The target, an integrase DNA-binding domain-containing protein from Pseudomonadota (possibly one domain of it): MLTDTAVRNAKPKDKPYKIADSGGLYLLVKSAGKYWRMDYRYADKRKTLAIGVYPTVTLTAARKKRDEARELLTKEVDPALAKAVNKQVKKHANENTFQAIALE

The starting nanobody: QVQLQESGGGSVQAGGSLRLSCVASGSIISDLDVDWYRQAPGKQRELVAGILIDGFTLYGDFVKGRFTISRDNAKNTVYLQMDSLKPEDTAVYYCAALDNLPGEPLKEYWGHGTQVTVSS

In silico complex, binder last:
Amino acid sequence: MLTDTAVRNAKPKDKPYKIADSGGLYLLVKSAGKYWRMDYRYADKRKTLAIGVYPTVTLTAARKKRDEARELLTKEVDPALAKAVNKQVKKHANENTFQAIALE
Amino acid sequence: QVQLQESGGGSVQAGGSLRLSCVASGSIISDLDVDWYRQAPGKQRELVAGILIDGFTLYGDFVKGRFTISRDNAKNTVYLQMDSLKPEDTAVYYCAALDNLPGEPLKEYWGHGTQVTVSS
């Protein structure tokens, strides 16, 4: 499992690399930054969910988002699809002055 | 095996525009983190722009709003729209993709590059 210190101190290398937490969550370290991802299975396919960018998304927040995505999977909802729908609703609300439901 | 092919390079005058294309084959473009890099002779390769699997975009500091990265999933293509070009933007531009398969080592793929030349 990751610690806040390990995440903060992770530095870019010549090649991108992963540092695993648990439940499919990991930190992807690239020269451009550090990104939270979650590996999962849905409809017999292996998939990856983009959770967010460190440090805007902290380790604690990334774990919470992982747990929320895992709950959607128990309901047979693809967390990547749910995220895409919420993003689209938020964009339309901003453009059309509809009230958006913020999901975090 | 993922293959990337860049196109859209060429010569333009300062202040002009170009649109670069990076077409992927062997994978779905939305499953890849796709970056544009550039390298001028005698200089180090530098990040121009990137688009992540969730659509999050990022830009190198020198871009200063002049370039826009976008993705067209129907055409399996990532675009780099380059506006307000300067002679300093002259370089070979490379498309790079990171294939992030669960339970597998990361796989990095590079295109051959496309020349962009901006004359004053």
């Amino acid at each position: 499992m990751l610690t806040d210190t390990a995440v903060r101190n992770a530095k870019p290398k010549d090649k991108p690399y992963k540092i695993a937490d648990s439940g499919g969550l990991y930190l992807l370290v690239k020269s451009a930054g550090k990104y939270w991802r979650m590996d999962y299975r849905y409809a017999d396919k292996r998939k990856t969910l983009a959770i967010g960018v460190y440090p805007t998304v902290t380790l604690t927040a990334a774990r919470k988002k992982r747990d929320e995505a895992r709950e959607l999977l128990t309901k047979e909802v693809d967390p990547a699809l749910a995220k895409a729908v919420n993003k689209q609703v938020k964009k339309h609300a901003n453009e059309n002055t509809f009230q958006a439901i913020a999901l975090e | 095996q993922v293959q990337l092919q860049e196109s859209g390079g060429g010569s333009v005058q300062a202040g002009g525009s170009l649109r670069l294309s990076c077409v992927a084959s062997g994978s779905i473009i939305s499953d890849l983190d796709v970056d544009w890099y550039r390298q001028a002779p005698g200089k180090q390769r530098e990040l121009v722009a990137g688009i992540l699997i969730d659509g999050f975009t990022l830009y190198g500091d020198f871009v200063k709003g002049r370039f826009t990265i976008s993705r067209d999933n129907a055409k399996n293509t990532v675009y780099l729209q380059m506006d307000s070009l300067k002679p300093e933007d002259t370089a070979v531009y490379y498309c790079a993709a990171l294939d992030n398969l669960p339970g597998e080592p990361l796989k990095e793929y590079w295109g051959h590059g496309t020349q962009v030349t901006v004359s004053s």

The site is a set of strands and nearby loops on the target, rich in basic residues (Lys18, Lys30, Arg37, Arg46, Lys47) alongside Pro16, Tyr26, Leu28, Tyr35 and Ala50. Residues are numbered sequentially along each chain, not by an antibody scheme. Swapped residues always belong to the nanobody, and the residues they touch to the target. All structures and binding outcomes here are computed, not measured. The starting design is the first running best.

Round 1 combines p.Leu52Gln in CDR2 with p.Leu98Trp and p.Pro102Lys in CDR3. Leu52 rests on Tyr35, and Leu98 on Pro16, Leu28 and Lys30. Pro102 lies against Asp39, Arg46 and Lys47, with a backbone hydrogen bond to Arg46. Is predicted binding lost?

Yes, it declines sharply, and no reliable pose emerges. Tryptophan may be too bulky, or lysine unwelcome among basic neighbours, but the swaps cannot be judged separately.

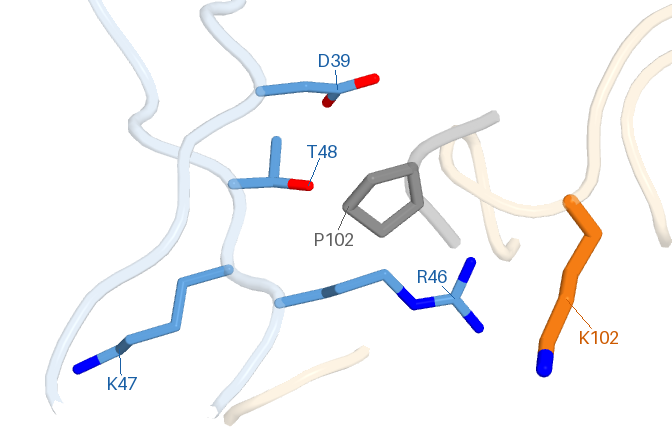
The p.Pro102Lys swap, overlaid on the earlier pose near Asp39, Arg46 and Lys47, with the old side chain gray, the new one orange and target residues blue. Throughout, dashed lines are the polar contacts of just the one model drawn; the text follows the consensus of the predictions, so the two can differ.

Round 2 tries p.Leu106Tyr in CDR3, where leucine nestles against Pro16, Tyr17, Lys18 and Leu28. Would this variant be preferred over the running best?

No, the running best is predicted to bind far better. The variant cannot be placed with confidence, which suggests that this spot has too little room for an aromatic ring.

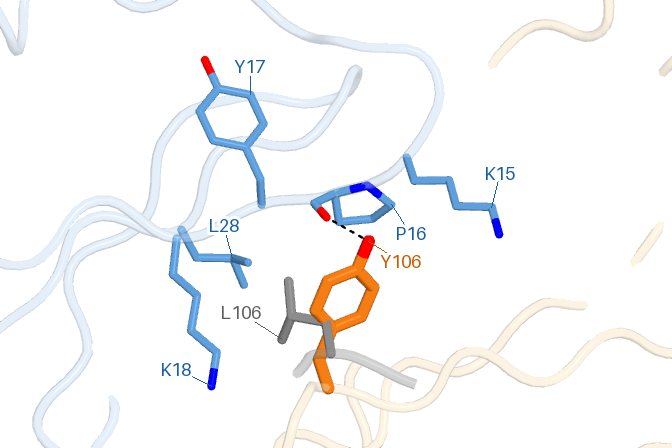
The p.Leu106Tyr swap beside Pro16, Tyr17, Lys18 and Leu28.

Round 3 makes p.Leu52Gln, p.Asp54Met and p.Phe56Tyr in CDR2, plus p.Glu104Met in CDR3. Leu52 touches Tyr35 and Phe56 touches Val53. Asp54 meets Ala50, pairs with Lys83 and has a backbone hydrogen bond to Lys87. Glu104 pairs with Arg46 and bonds through the backbone to Lys18. Up, down or flat: where does predicted binding go?

Down. Gln52 keeps Tyr35 and adds a hydrogen bond to Lys30, but Met54 retains only Ala50, Tyr56 just grazes Gly52, and Met104 just grazes Lys18. The nanobody's Pro102 also loses its bond to Arg46. Removing acids from beside a basic surface plausibly contributes.

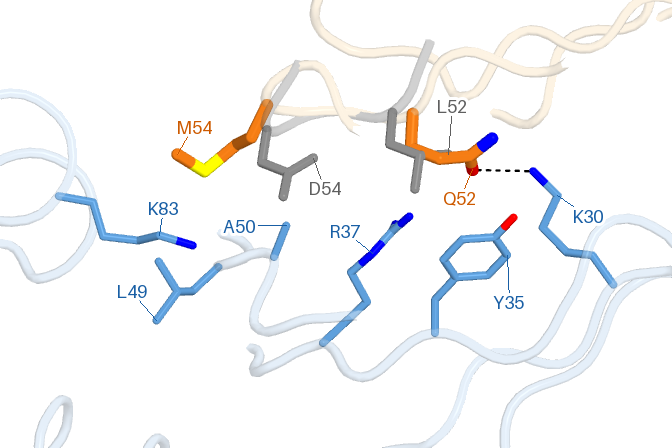
The p.Asp54Met and p.Leu52Gln swaps near Lys30, Tyr35, Ala50 and Lys83.

Round 4 brings p.Phe56Arg and p.Leu58Tyr in CDR2, with p.Asn100Ser and p.Pro102Tyr in CDR3. Phe56 sits on Val53 and Leu58 on Ala32. Asn100 has a backbone hydrogen bond to Thr48, and Pro102 contacts Asp39, Arg46 and Lys47. Does this leave binding intact?

Yes, and the prediction improves greatly, so all four swaps enter the running best. Arg56 keeps Val53, while Tyr58 keeps Ala32 and hydrogen-bonds to Lys30. Ser100 makes backbone bonds to Lys18 and Tyr26 and side-chain bonds to Tyr26 and Arg37. Tyr102 leans on Arg41 and Arg46. The added hydrogen bonds probably help, though this round credits no single swap.

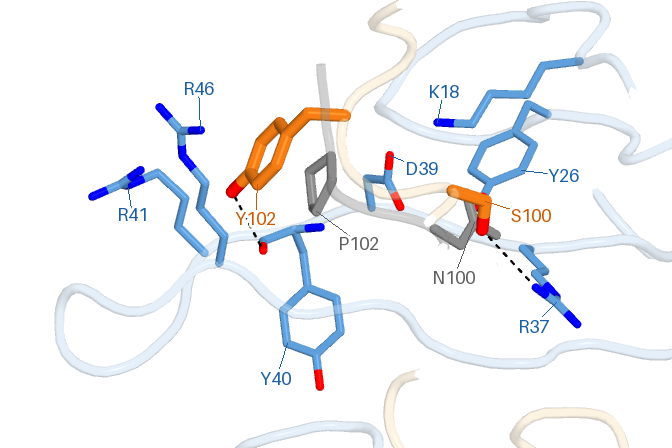
The p.Pro102Tyr and p.Asn100Ser swaps among Lys18, Tyr26, Arg37, Arg41 and Arg46.

Round 5 changes CDR3 with p.Leu101Arg, p.Pro105Arg and p.Leu106Pro. Leu101 lies on Arg46 and Lys47, Pro105 has no lasting contact, and Leu106 now covers Pro16, Tyr17 and Lys18. Is the variant a predicted upgrade or a downgrade?

An upgrade, and all three swaps are carried forward. Pro106 keeps leucine's partners, while Arg101 only brushes Lys18, Asp39 and Thr48, and Arg105 brushes Lys18. Elsewhere in the loop, Ser100 gains contact with Leu28 and Gly103 a backbone bond to Lys18. The benefit may come from a better-seated loop.

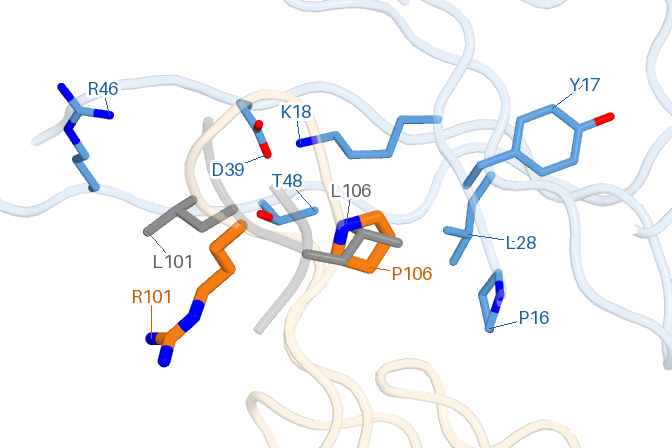
The p.Leu106Pro and p.Leu101Arg swaps near Pro16, Tyr17, Lys18, Asp39 and Thr48.

Round 6 applies p.Asp33Glu in CDR1, with p.Tyr58Ile, p.Leu98Val and p.Arg101Asn. Asp33 forms salt bridges with Lys30 and Arg37, and Tyr58 engages Lys30 and Ala32. Leu98 covers Pro16, Leu28 and Lys30, while Arg101 makes only glancing contacts. Does the variant gain or lose predicted affinity?

It loses a great deal, leaving no trustworthy pose. Three of the swaps alter residues that meet Lys30, so disruption there is a reasonable suspicion.

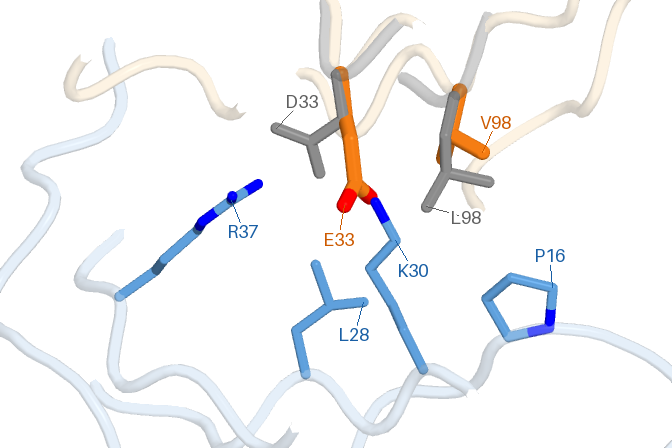
The p.Asp33Glu and p.Leu98Val swaps, overlaid on the earlier pose near Pro16, Leu28, Lys30 and Arg37.

Round 7 joins p.Asp33Glu to p.Ser100Glu, p.Arg101Val and p.Tyr102His. Asp33 pairs with Lys30 and Arg37, and Ser100 fits among Lys18, Tyr26, Leu28 and Arg37. Arg101 skims the surface, and Tyr102 rests on Arg46. Is binding lost in the prediction?

Yes, it falls steeply, and the complex cannot be modelled reliably. Glutamate suits a basic site in charge, but its length may misplace that charge at position 33 or 100.

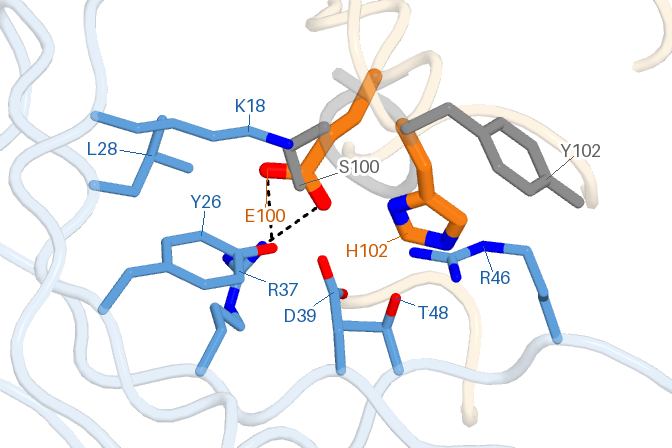
The p.Ser100Glu and p.Tyr102His swaps near Lys18, Tyr26, Arg37 and Arg46.

Round 8 tests p.Ser100Asp, p.Tyr102Pro and p.Gly103Asp. Ser100 hydrogen-bonds to Lys18, Tyr26 and Arg37, Tyr102 touches Arg46, and Gly103 has a backbone bond to Lys18. Would the prediction prefer this variant over the running best?

No, the two are about level, and the running best stays. Asp100 still bonds to Lys18 and Tyr26 and forms a salt bridge with Arg37. Backbone bonds appear from Pro102 to Lys18 and from the nanobody's Arg101 to Arg46. Asp103 pairs with Arg46 but sits near the like-charged Asp39, and the nanobody's Asp35 loses its salt bridge to Lys30. Gains and costs seem to cancel.

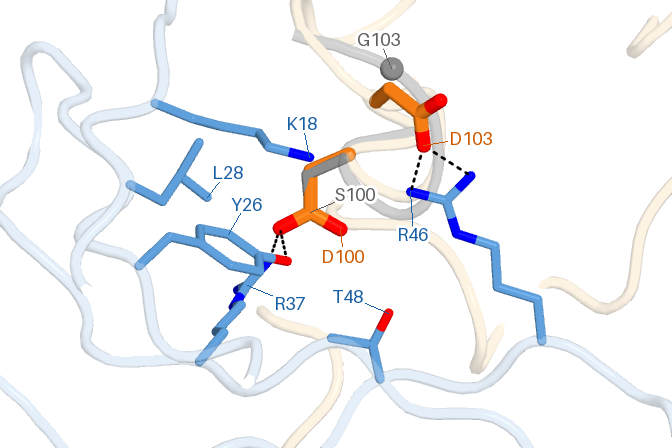
The p.Ser100Asp and p.Gly103Asp swaps near Lys18, Tyr26, Arg37 and Arg46.

Round 9 groups p.Asp33Glu, p.Leu98Pro, p.Tyr102Leu and p.Glu104Asp. Asp33 holds Lys30 and Arg37, Leu98 covers Pro16, Leu28 and Lys30, Tyr102 meets Arg46, and Glu104 now only grazes Lys18. Is predicted binding up, down or flat?

Far down, with no dependable pose. Proline could distort the backbone at the base of CDR3. Glu33 has now featured in three severe losses, but always with other swaps, so it remains only a suspect.

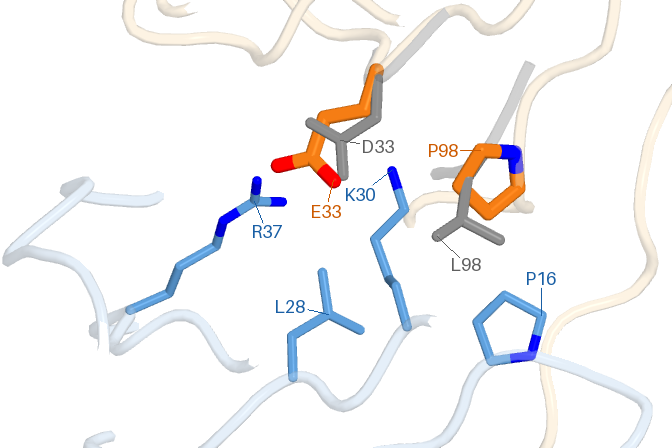
The p.Asp33Glu and p.Leu98Pro swaps, overlaid on the earlier pose near Pro16, Leu28, Lys30 and Arg37.

Round 10 introduces p.Asp54Leu, p.Tyr58Thr and p.Arg101Gln. Asp54 now touches just Ala50, Tyr58 bonds to Lys30 while resting on Ala32, and Arg101 brushes Lys18, Asp39 and Thr48. Do these swaps leave predicted binding intact?

No, they impair it severely, and the nanobody finds no convincing placement. Threonine is probably too short to reach Lys30, and leucine removes an acid, but neither effect is isolated.

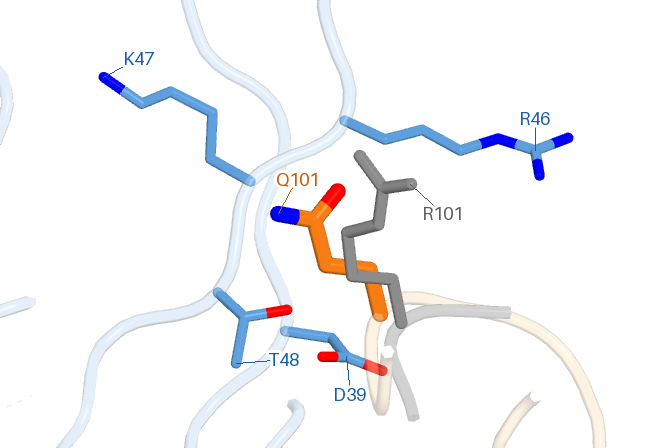
The p.Arg101Gln swap near Asp39, Arg46, Lys47 and Thr48.

Round 11 makes only p.Tyr58Trp, replacing the ring that touches Ala32 and hydrogen-bonds to Lys30. For predicted binding, is this an upgrade or a downgrade?

A downgrade. Trp58 still reaches Ala32, but the bond to Lys30 is gone. A larger ring apparently cannot make up for the missing hydroxyl.

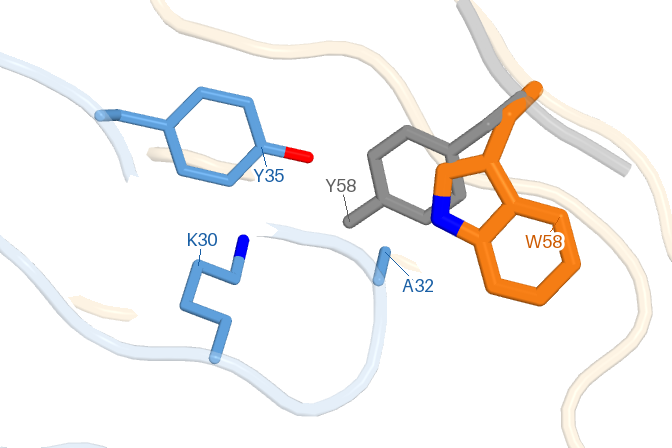
The p.Tyr58Trp swap beside Lys30, Ala32 and Tyr35.

Round 12 tries p.Arg105Val, where arginine makes only passing contact with Lys18. Does the variant gain or lose predicted affinity?

Neither; it is about unchanged, and Arg105 stays. Val105 has no persistent partner. This side chain seems to matter little, making it an unlikely source of the gain in round 5.

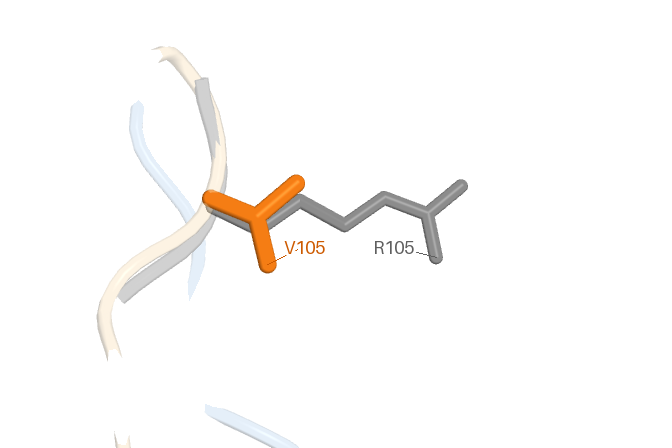
The p.Arg105Val swap, with no target residue close enough to draw.

Round 13 makes p.Ser100Phe. The serine bonds to Lys18, Tyr26 and Arg37 and sits against Tyr26 and Leu28. Is predicted binding lost?

No, it is preserved, though without a gain, so Ser100 remains. Phe100 gives up the bonds to Tyr26 and Arg37, keeps the backbone bond to Lys18, and lies against Pro16, Lys18 and Leu28. On the nanobody, Leu98 loses Leu28 and Lys30, and Asp35 loses Lys30, while Leu52 gains Lys30 and Arg101 gains Arg46. Nonpolar contact appears able to stand in for serine's hydrogen bonds.

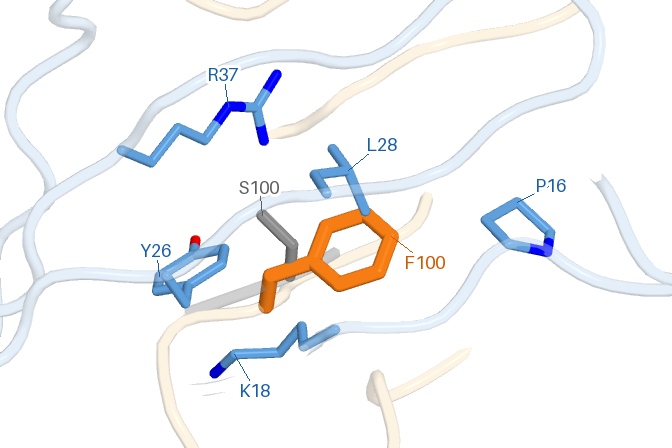
The p.Ser100Phe swap among Pro16, Lys18, Tyr26, Leu28 and Arg37.

Round 14 tests p.Tyr58Phe, removing only the hydroxyl from the residue that meets Lys30 and Ala32. Would this variant be preferred over the running best?

No, the running best is predicted to bind better. Phe58 keeps Ala32 but cannot hydrogen-bond to Lys30. The nanobody's Asp35 also loses Lys30, while its Leu52 gains Lys30 and its Arg101 gains Lys47. Together with round 11, this points to the hydroxyl as tyrosine's advantage.

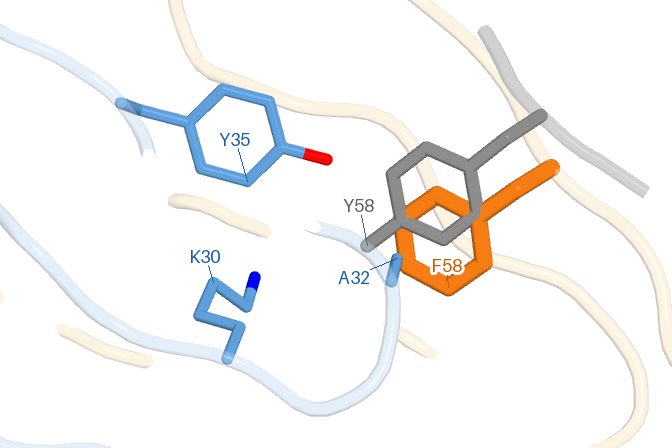
The p.Tyr58Phe swap beside Lys30, Ala32 and Tyr35.

Round 15 makes p.Asp54Gln, at a CDR2 residue whose only steady partner is Ala50. Up, down or flat for predicted binding?

Down. Gln54 touches Ala50 too, so the contacts do not explain the loss. Aspartate's charge or short reach may matter, which would also fit the losing variants with methionine and leucine here.

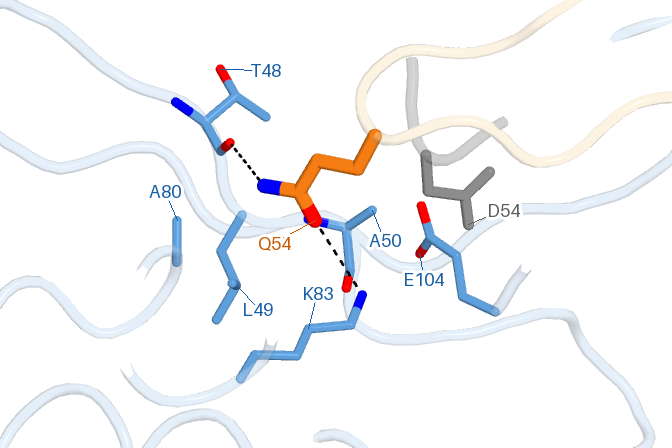
The p.Asp54Gln swap near the target's Thr48, Leu49, Ala50 and Lys83.

Round 16 combines p.Tyr102Pro, p.Pro106Leu and p.Glu108Leu in CDR3. Tyr102 rests on Arg46, Pro106 covers Pro16, Tyr17 and Lys18, and Glu108 skims Lys15 and Pro16. Does this leave predicted binding intact?

No, it impairs it. Leu106 keeps proline's partners and adds Leu28, but Pro102 and Leu108 make no lasting contact. The nanobody's Ser100 loses its side-chain bond to Tyr26 and its contact with Leu28. The loop may sit less well, although no one swap can be blamed.

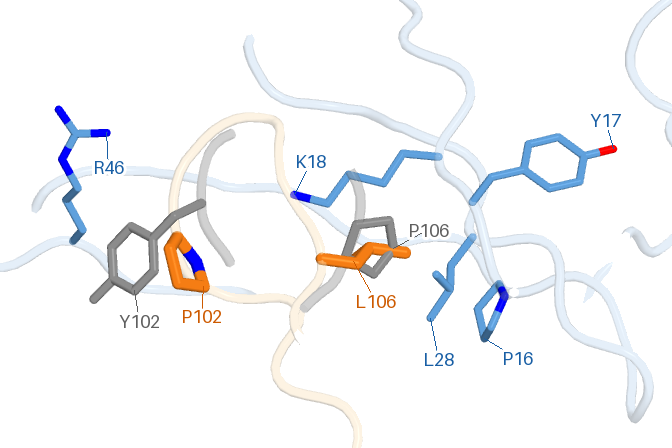
The p.Pro106Leu and p.Tyr102Pro swaps near Pro16, Tyr17, Lys18, Leu28 and Arg46.

Round 17 tries p.Glu104Gly, removing a side chain from a residue that only grazes Lys18. Is this a predicted upgrade or a downgrade?

Neither; it is a sideways move, and Glu104 stays. Gly104 also grazes Lys18, and neighbouring Gly103 loses its backbone bond to that lysine at no evident cost. With its earlier salt bridge to Arg46 already gone, the glutamate seems dispensable.

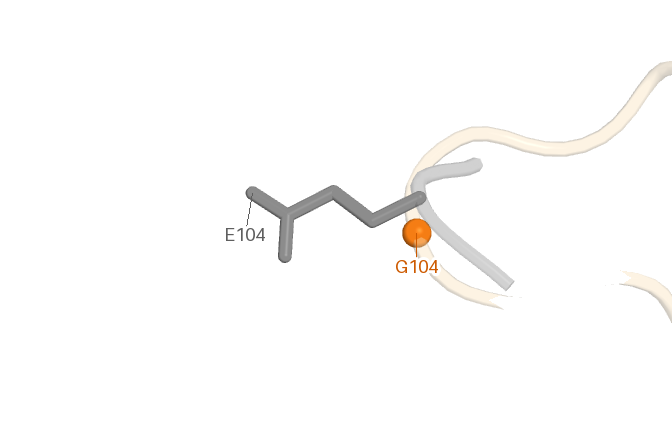
The p.Glu104Gly swap, with no target residue near enough to show.

Round 18 makes p.Tyr102Gly, taking away the ring that leans on Arg46. Does the variant gain or lose predicted affinity?

It gains, and becomes the running best. Gly102 makes backbone hydrogen bonds to Lys18 and Asp39. The nanobody's Arg101 settles against Lys47, while its Asp35 loses the salt bridge to Lys30. Glycine's flexibility probably lets the backbone approach the target more closely.

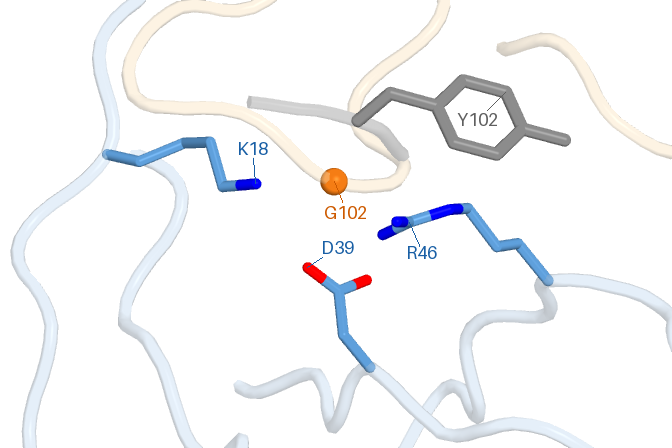
The p.Tyr102Gly swap near Lys18, Asp39 and Arg46.

The best design overall carries p.Phe56Arg, p.Leu58Tyr, p.Asn100Ser, p.Leu101Arg, p.Pro102Gly, p.Pro105Arg and p.Leu106Pro. It has a confidently modelled interface and is predicted to bind far better than the start.

Its sequence: QVQLQESGGGSVQAGGSLRLSCVASGSIISDLDVDWYRQAPGKQRELVAGILIDGRTYYGDFVKGRFTISRDNAKNTVYLQMDSLKPEDTAVYYCAALDSRGGERPKEYWGHGTQVTVSS

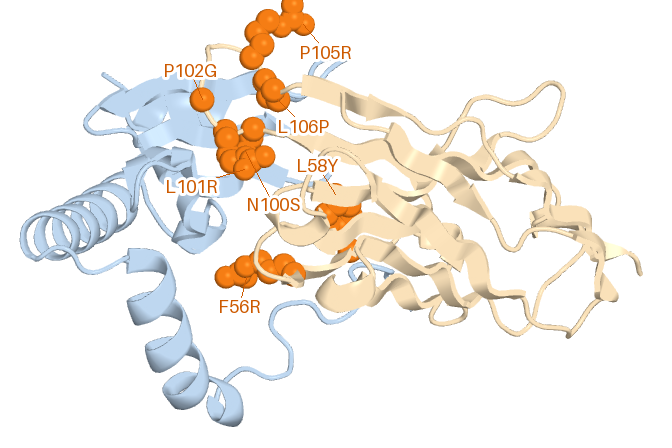
The whole final complex, with the target pale blue, the nanobody pale orange and side chains that differ from the start as orange spheres.

Against this target, the predictions favor a binder that surrounds Lys30 and lays its CDR3 backbone along Lys18. The best-isolated preferences are tyrosine at 58, whose hydroxyl reaches Lys30, aspartate at 54, beside Ala50, and glycine at 102, bonding to Lys18 and Asp39. Position 106 suits a compact nonpolar residue, with proline in the best design. Position 100 accepts serine or phenylalanine, both keeping a backbone bond to Lys18.

Asp33, paired with Lys30 and Arg37, and Leu98, covering Pro16, Leu28 and Lys30, look worth keeping, although neither is ever swapped alone. The nanobody's Leu52, Ile53, Arg56 and Arg101 supply further packing. Positions 104 and 105 appear tolerant, and the salt bridge from its Asp35 appears expendable. The predictions discourage tyrosine at 106, losing the hydroxyl at 58, replacing the acid at 54, and assuming that extra acids must help simply because the site is basic.